Mutating an antibody against a bacterial glutaredoxin

The starting design is an antibody Fv, modelled with its heavy chain lying across a strand and a helix of a glutaredoxin from Alteromonadales. Every structure and binding effect described here is inferred by computation, and none has been observed in an experiment.

Target sequence: MKLIRFLLGKLILLANAVFKPKKISRSLDAQQQIDKATAALTLFQYPACPFCVKVRRQMYRQQLNIRLENAKQANVAATLTEQGGKLQVPCLRIEQGGQEQWLYESGDIIKYLQQHYA

Starting design: VH: EVQLVQSGAELKKPGESLKISCKASGYNFSFGSIVWVRQMPGEGLEWMGSILVLIDTIRYSLSFEGRVTFSVDKSTTTAYLQWSSLKVSDSAIYYCARRSARPGMPSKLDPWGQGTLVTVSS VL: DIVMTQSPSSLSASVGDRVTITCRASQSIGNYLNWYQQKPGKAPKVLIYAASNLQSGIPSRFSGSGSGSHFTLTISSLQPEDFATYYCQESDSTYPWTFGQGTKVEIK

Co-folded model of the target and the binder:
């Protein structure tokens, strides 16, 4: 089963690379403002996870340069478990004013990105 | 400190609409959820549902879906519970409570509002 | 849906008594269980969260134990202010939240 999972992961990554969604464009100044606004966001993810790919595709559509953390790395997995409470990806951490919101579920994450960053 | 302050008691007739409020203060209202709980006279606590404030995602208990509406106003940091047509069986105390912004962790309801008594009688 | 069953439904006890209230979940919920106290005319307040963690400001005579599907709340030496109704509540993020039916603790 590990070989099948490995091959499916490679196919997902290949399809994502070949079939990029349509993206918006912004002026340089508008993009800098969005990049500043999203600096407090971190997406915990696995590169080949289909739900994580779905979120990254939405980030590409909206041209959001959100920091990605690979939860396959032990230190990132520990952070996600200890601070988020559950080792589950995708997960978006939103920091504001010394407080944090953690969103599990790709649908909720995409809804947040659509509502707050056009 | 962190507080949830609810609107005052209501005396209504069957068929009337009602919207009660839960004003939050002392924390970032957009982070976390507001949970609604019903307590019928002489009975225990009933989870009605919740609203994840940041993105307005609502989850209703099956018993309450279609019977009530949750909403929030982020500019006034206020959550609302609303009926379009009250019944005598809606007579109860209604509480709001806060759930943390870390839903992956075991979480508690803290704080609670003081409760809103709703009396529906002909 | 998870069914939370408390026992007993009510009890009478004297000041100084050791009181134990149990809560059973219809399926395993790990340590995703809270205990609340409610006095007449007042909102509930949290006593214990995550099965065994004492909420800040709650007296140490209150303790919680258990995991999986069987949980207990213990009051080691009942005080006059402890006469109230106690509720367990599952807090698993995966399931609808439910409360136990409550346990009323009355003065004997």
């Amino acid at each position: 089963m590990k070989l099948i999972r490995f091959l499916l992961g490679k196919l997902i990554l290949l399809a994502n690379a070949v079939f990029k969604p349509k993206k918006i464009s912004r002026s340089l100044d508008a993009q800098q403002q969005i990049d500043k606004a999203t600096a407090a966001l971190t997406l915990f993810q696995y590169p080949a996870c289909p739900f994580c790919v779905k979120v990254r595709r939405q980030m590409y559509r909206q041209q959001l340069n959100i920091r990605l953390e690979n939860a396959k790395q032990a230190n990132v997995a520990a952070t996600l478990t200890e601070q988020g409470g559950k080792l589950q990806v995708p997960c978006l951490r939103i920091e504001q004013g010394g407080q944090e919101q953690w969103l599990y579920e790709s649908g909720d994450i995409i809804k947040y990105l659509q509502q707050h960053y056009a | 400190e962190v507080q949830l302050v609810q609107s005052g008691a209501e005396l209504k007739k069957p068929g009337e609409s009602l919207k009660i409020s839960c004003k939050a203060s002392g924390y970032n209202f957009s982070f976390g959820s507001i949970v609604w709980v019903r307590q019928m006279p002489g009975e225990g606590l009933e989870w009605m549902g919740s609203i994840l404030v940041l993105i307005d995602t609502i989850r209703y208990s099956l018993s309450f879906e279609g019977r009530v509406t949750f909403s929030v106003d982020k500019s006034t940091t206020t959550a609302y519970l609303q009926w379009s047509s009250l019944k005598v069986s809606d007579s109860a105390i209604y509480y709001c409570a806060r759930r943390s912004a870390r839903p992956g962790m075991p979480s508690k309801l803290d704080p609670w509002g003081q409760g809103t008594l709703v009396t529906v009688s002909s | 849906d998870i069914v939370m069953t408390q026992s007993p439904s009510s009890l009478s006890a004297s000041v100084g008594d050791r009181v134990t209230i149990t809560c059973r979940a219809s399926q395993s919920i790990g340590n995703y269980l809270n205990w609340y106290q409610q006095k007449p005319g007042k909102a509930p307040k949290v006593l214990i969260y995550a099965a065994s963690n004492l909420q800040s400001g709650i007296p140490s005579r209150f303790s919680g134990s258990g995991s999986g599907s069987h949980f207990t709340l213990t009051i080691s030496s009942l005080q006059p202010e402890d006469f109230a109704t106690y509720y367990c509540q599952e807090s698993d993020s995966t399931y609808p939240w439910t409360f136990g039916q409550g346990t009323k603790v009355e003065i004997k």

Antibody residues carry H: for the heavy chain or L: for the light chain, numbered sequentially along each, while target residues have no prefix. CDR-H1 and CDR-H3 meet the target strand around Q101 and W102, with H:F31 spread over I94, Q96 and Q99 through Q101, and H:R102 forming a salt bridge with E100. CDR-H2 rests on the helix bearing D108, K111 and Y112, and L:S93 reaches K86 in a nearby loop. Each variant is compared with the template, meaning the best design so far.

What happens when H:S30->E, H:D56->N and H:A101->L are made together? The variant ranks far lower. Originally H:S30 and H:D56 only graze Q101 and K111, whereas H:A101 sits against Q101 and hydrogen bonds through its backbone to Q101 and W102. The mutated antibody cannot be placed reliably, and this variant alone cannot say which mutation is responsible.

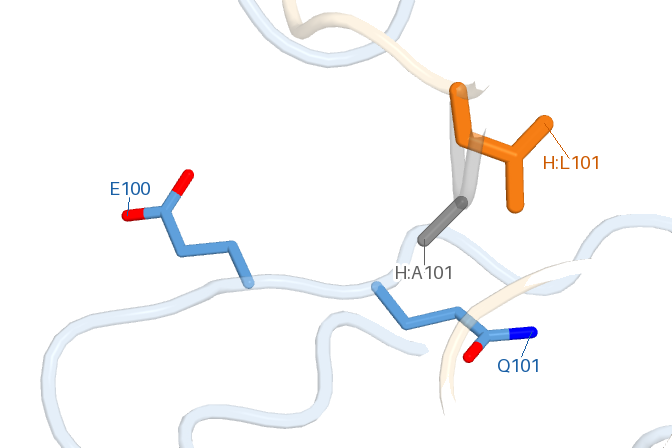
H:A101->L near E100 and Q101, with the old side chain in gray, the new one in orange and target residues in blue. Each close-up shows one of several predicted models, with close polar atoms joined by dashes; the description keeps to bonds found in a majority of the models.

How does H:G32->A fare in CDR-H1? Predicted affinity falls sharply. The glycine makes a backbone hydrogen bond to Q101, and with alanine no dependable binding pose emerges. Even a methyl group may be too much where the loop comes this close to the strand.

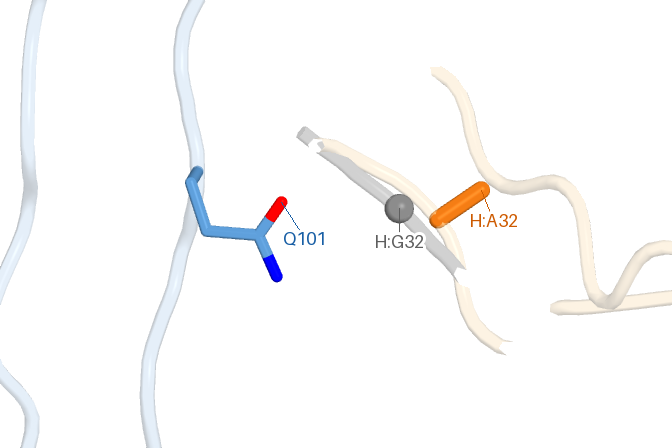
H:G32->A beside target Q101.

What does H:A101->L do by itself? It is predicted to be severely damaging, so it could account for the triple mutant's result. Alanine pairs its backbone with that of W102, while the leucine variant has no well-defined position on the target. Such pairing holds two chains close together, probably leaving too little room for a branched side chain.

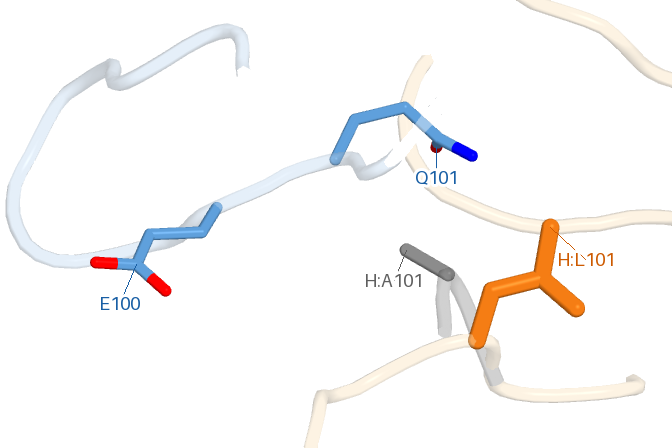
H:A101->L with target E100 and Q101.

And H:G32->S? The modelled interaction gets much weaker. Serine offers a hydroxyl that could in principle bond to glutamine, but glycine's backbone link to Q101 gives way to an uncertain pose. Being small and polar does not appear to be enough.

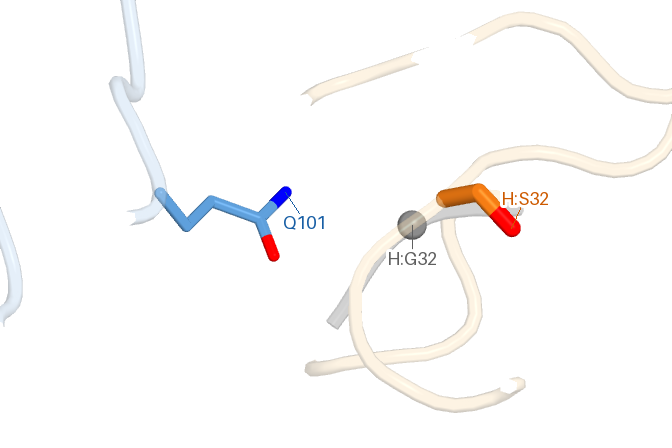
H:G32->S next to target Q101.

What is the effect of H:T57->P in CDR-H2? It is computed to be strongly unfavorable. Threonine hydrogen bonds to K111 on the helix, and the proline variant finds no convincing placement. Proline lacks the hydroxyl and also constrains the backbone, and either could matter.

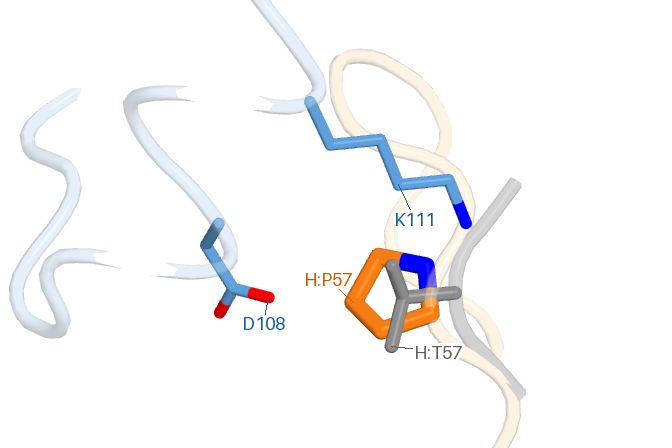
H:T57->P near D108 and K111, with the variant laid onto the earlier design's pose.

How does H:G32->E compare with the template? It ranks far lower. Once more a loop that was bonded to Q101 is left without a trustworthy pose. With nonpolar, polar and charged replacements faring alike, the likely requirement is glycine itself, for its lack of a side chain or its unusual backbone freedom.

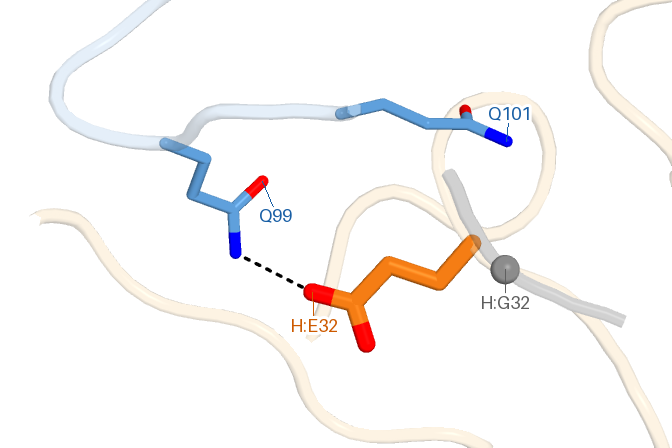
H:G32->E alongside target Q99 and Q101.

What comes of H:L54->F? Predicted affinity drops steeply. Leucine nestles among Q101, Y112 and H116, where strand and helix meet, and with phenylalanine the arrangement of the complex becomes uncertain. Both residues are hydrophobic, so the trouble is plausibly the size and shape of the rigid ring.

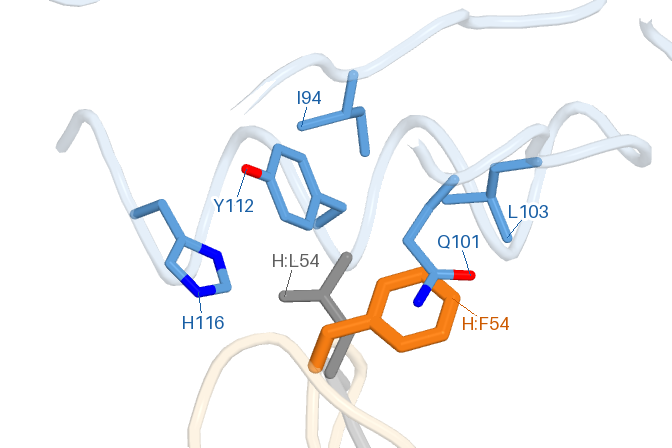
H:L54->F among target I94, Q101, L103, Y112 and H116.

What about H:N28->Y in CDR-H1? Predicted affinity rises, and this variant becomes the template. Asparagine offers a backbone hydrogen bond to Q99, whereas tyrosine hydrogen bonds to Q96 and lies against both Q96 and Q99. Its ring can cover the glutamine side chains while its hydroxyl suits their polar ends, which likely explains the gain.

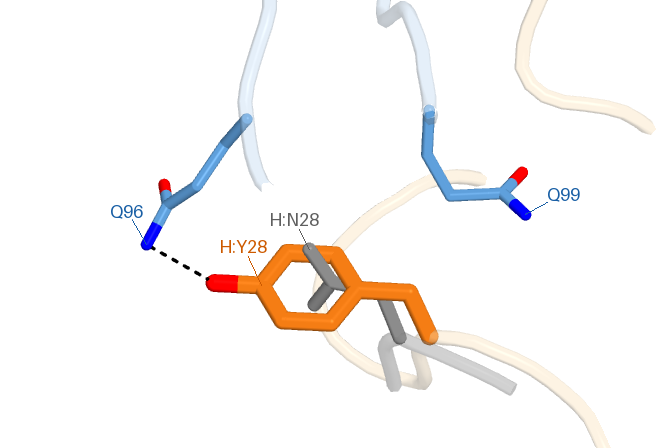
H:N28->Y with target Q96 and Q99.

How does H:A101->L behave now that H:Y28 is present? It is again computed to be highly unfavorable. Alanine's close fit to Q101 and W102 is replaced by an unresolved pose, so the tyrosine elsewhere on the strand does not appear to compensate.

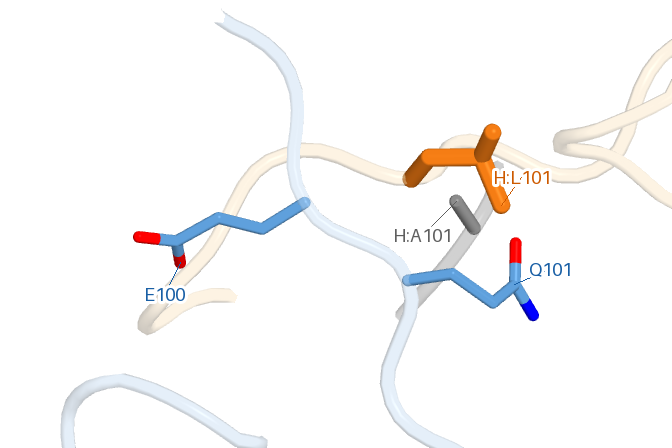
H:A101->L close to target E100 and Q101.

Where does H:S33->Y place the design? It ranks higher and is carried forward. Serine has no lasting contact with the target, and tyrosine only brushes Q101 and W102. These contacts hardly explain the improvement. The ring might support the neighboring antibody loops, but that is conjecture.

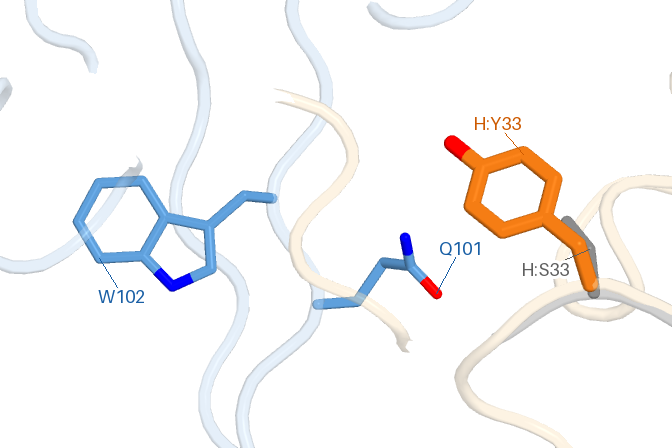
H:S33->Y near target Q101 and W102.

What follows from H:P103->Y in CDR-H3? The modelled interaction becomes much weaker. Proline rests on W102, while tyrosine instead meets K86 and Y104 and hydrogen bonds to K86. H:R102 gains contact with Q83 and W102, but L:S93 loses its bond to K86 and H:L54 loses touch with H116. The large ring may compete with the light chain and shift the whole fit, so a new hydrogen bond need not be a net gain.

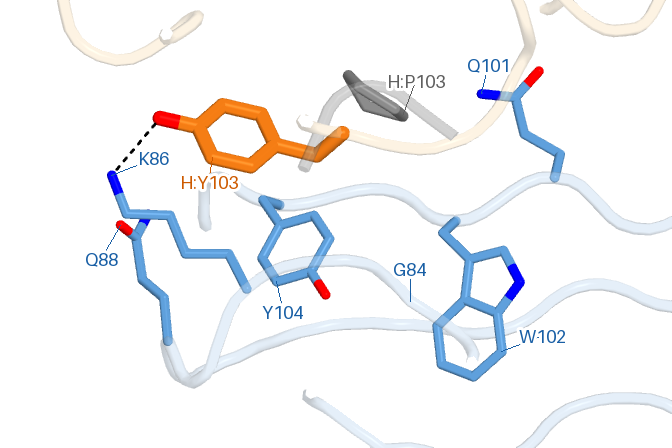
H:P103->Y with target residues including K86, W102 and Y104.

How do H:L54->I, H:P103->G and H:P106->R work in combination? Together they are predicted to be advantageous, and all three enter the template. Isoleucine keeps leucine's contact with Y112 but gives up Q101 and H116. Glycine trades proline's contact with W102 for a backbone-to-backbone hydrogen bond with G84. At H:106, where proline had no steady partner, arginine bonds to the backbone of E82 and lies against G85.

Elsewhere, H:L52 settles onto L103 and D108, and H:Y28 adds a backbone bond to Q99. The backbone bonds from H:I55 to K111 and from H:A101 to Q101 disappear, as does the contact of H:M105 with G84. A more flexible CDR-H3 may fit the end of the T81 to G84 helix better, where exposed carbonyls suit arginine, but no single mutation can be credited.

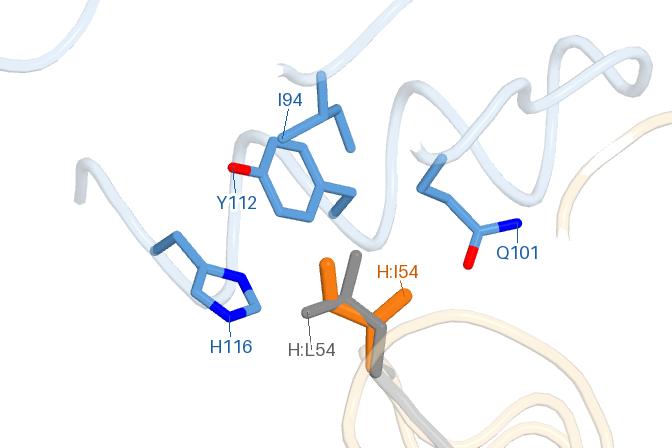
H:L54->I among target I94, Q101, Y112 and H116.

What does the light-chain mutation L:W97->I bring? Predicted affinity is about unchanged, and the template stays. Neither residue makes sustained contact with the target. H:R106 gains contact with E82 and Q83, and L:Y95 with E105, while H:Y28 loses its backbone bond to Q99, with no clear net effect.

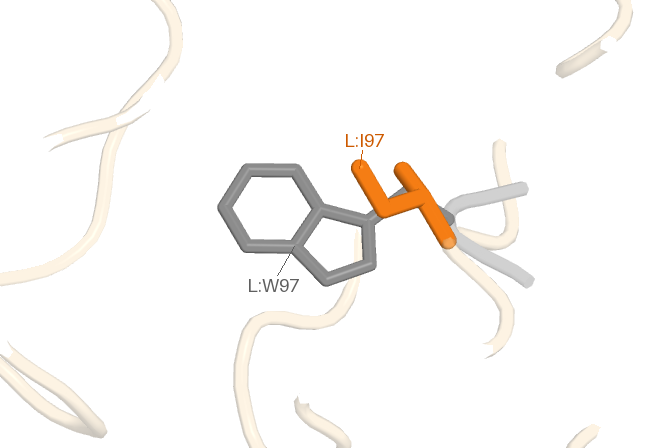
L:W97->I, with no target residue close enough to be drawn.

What is the result of combining H:Y28->S, H:T57->I and H:M105->P? The variant ranks far lower. Serine only skims Q99, giving up tyrosine's hold on Q96. Isoleucine touches D108 and K111 but cannot replace threonine's hydrogen bond. Methionine lies on T81 and G85 and pairs with the G85 backbone, whereas proline, which has no backbone NH, loses steady contact altogether. H:L52 and H:I55 also lose some of their helix contacts. Strand, helix and loop are all affected, so the blame cannot be apportioned.

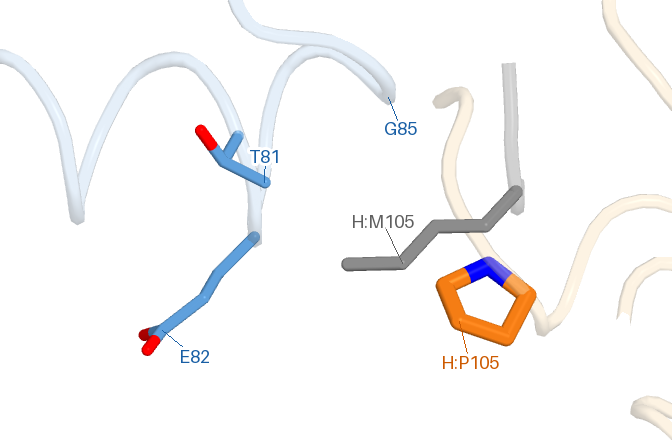
H:M105->P near target T81, E82 and G85.

How does the design respond to L:G30->D, L:T94->S and L:W97->I? The set is predicted to be tolerated, ranking about level with the template, and is not adopted. L:30 and L:97 have no steady target contact before or after. Serine preserves threonine's hydrogen bond and contact with E105, suggesting that the hydroxyl matters more there than the methyl.

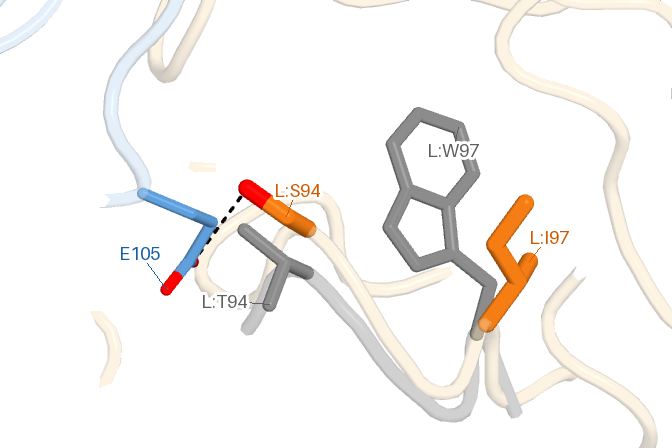
L:T94->S and L:W97->I, shown with target E105.

The best design overall carries H:N28->Y, H:S33->Y, H:L54->I, H:P103->G and H:P106->R. It ranks far higher than the starting design, and its interface is predicted with confidence.

Final design: VH: EVQLVQSGAELKKPGESLKISCKASGYYFSFGYIVWVRQMPGEGLEWMGSILVIIDTIRYSLSFEGRVTFSVDKSTTTAYLQWSSLKVSDSAIYYCARRSARGGMRSKLDPWGQGTLVTVSS VL: DIVMTQSPSSLSASVGDRVTITCRASQSIGNYLNWYQQKPGKAPKVLIYAASNLQSGIPSRFSGSGSGSHFTLTISSLQPEDFATYYCQESDSTYPWTFGQGTKVEIK

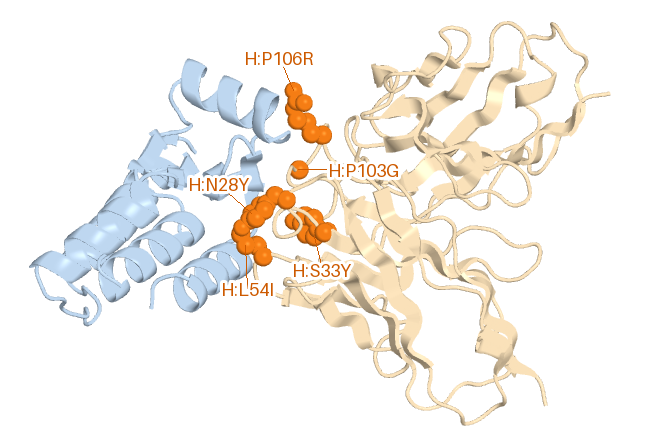
The whole final complex, with the target in pale blue, the antibody in pale orange and side chains that differ from the start as orange spheres.

Along this target's strand, the predictions favor aromatic residues at H:28 and H:31 to cover the glutamine-rich surface, with glycine at H:32 and alanine at H:101 where the backbones come close. H:R102 supplies the positive charge for E100. Tyrosine is also favored at H:33, although its role is unclear.

On the helix, the favored design uses aliphatic side chains at H:52, H:54 and H:55 against D108, K111, Y112 and neighboring L103. These are flanked by a hydroxyl at H:57 for K111 and by H:R59, which forms a salt bridge with D108. From T81 to G85, it relies largely on hydrogen bonds to the target backbone, made by H:G103, H:M105 and H:R106. The light chain meets K86 with aromatic L:Y32 and acidic L:D92, and E105 with a small hydroxyl residue at L:94.

The predictions argue against replacing H:G32, putting leucine at H:101 or proline at H:57, and introducing phenylalanine at H:54 or tyrosine at H:103. They favor added bulk at H:28 and H:33, but little or none where the antibody already fits closely against the target.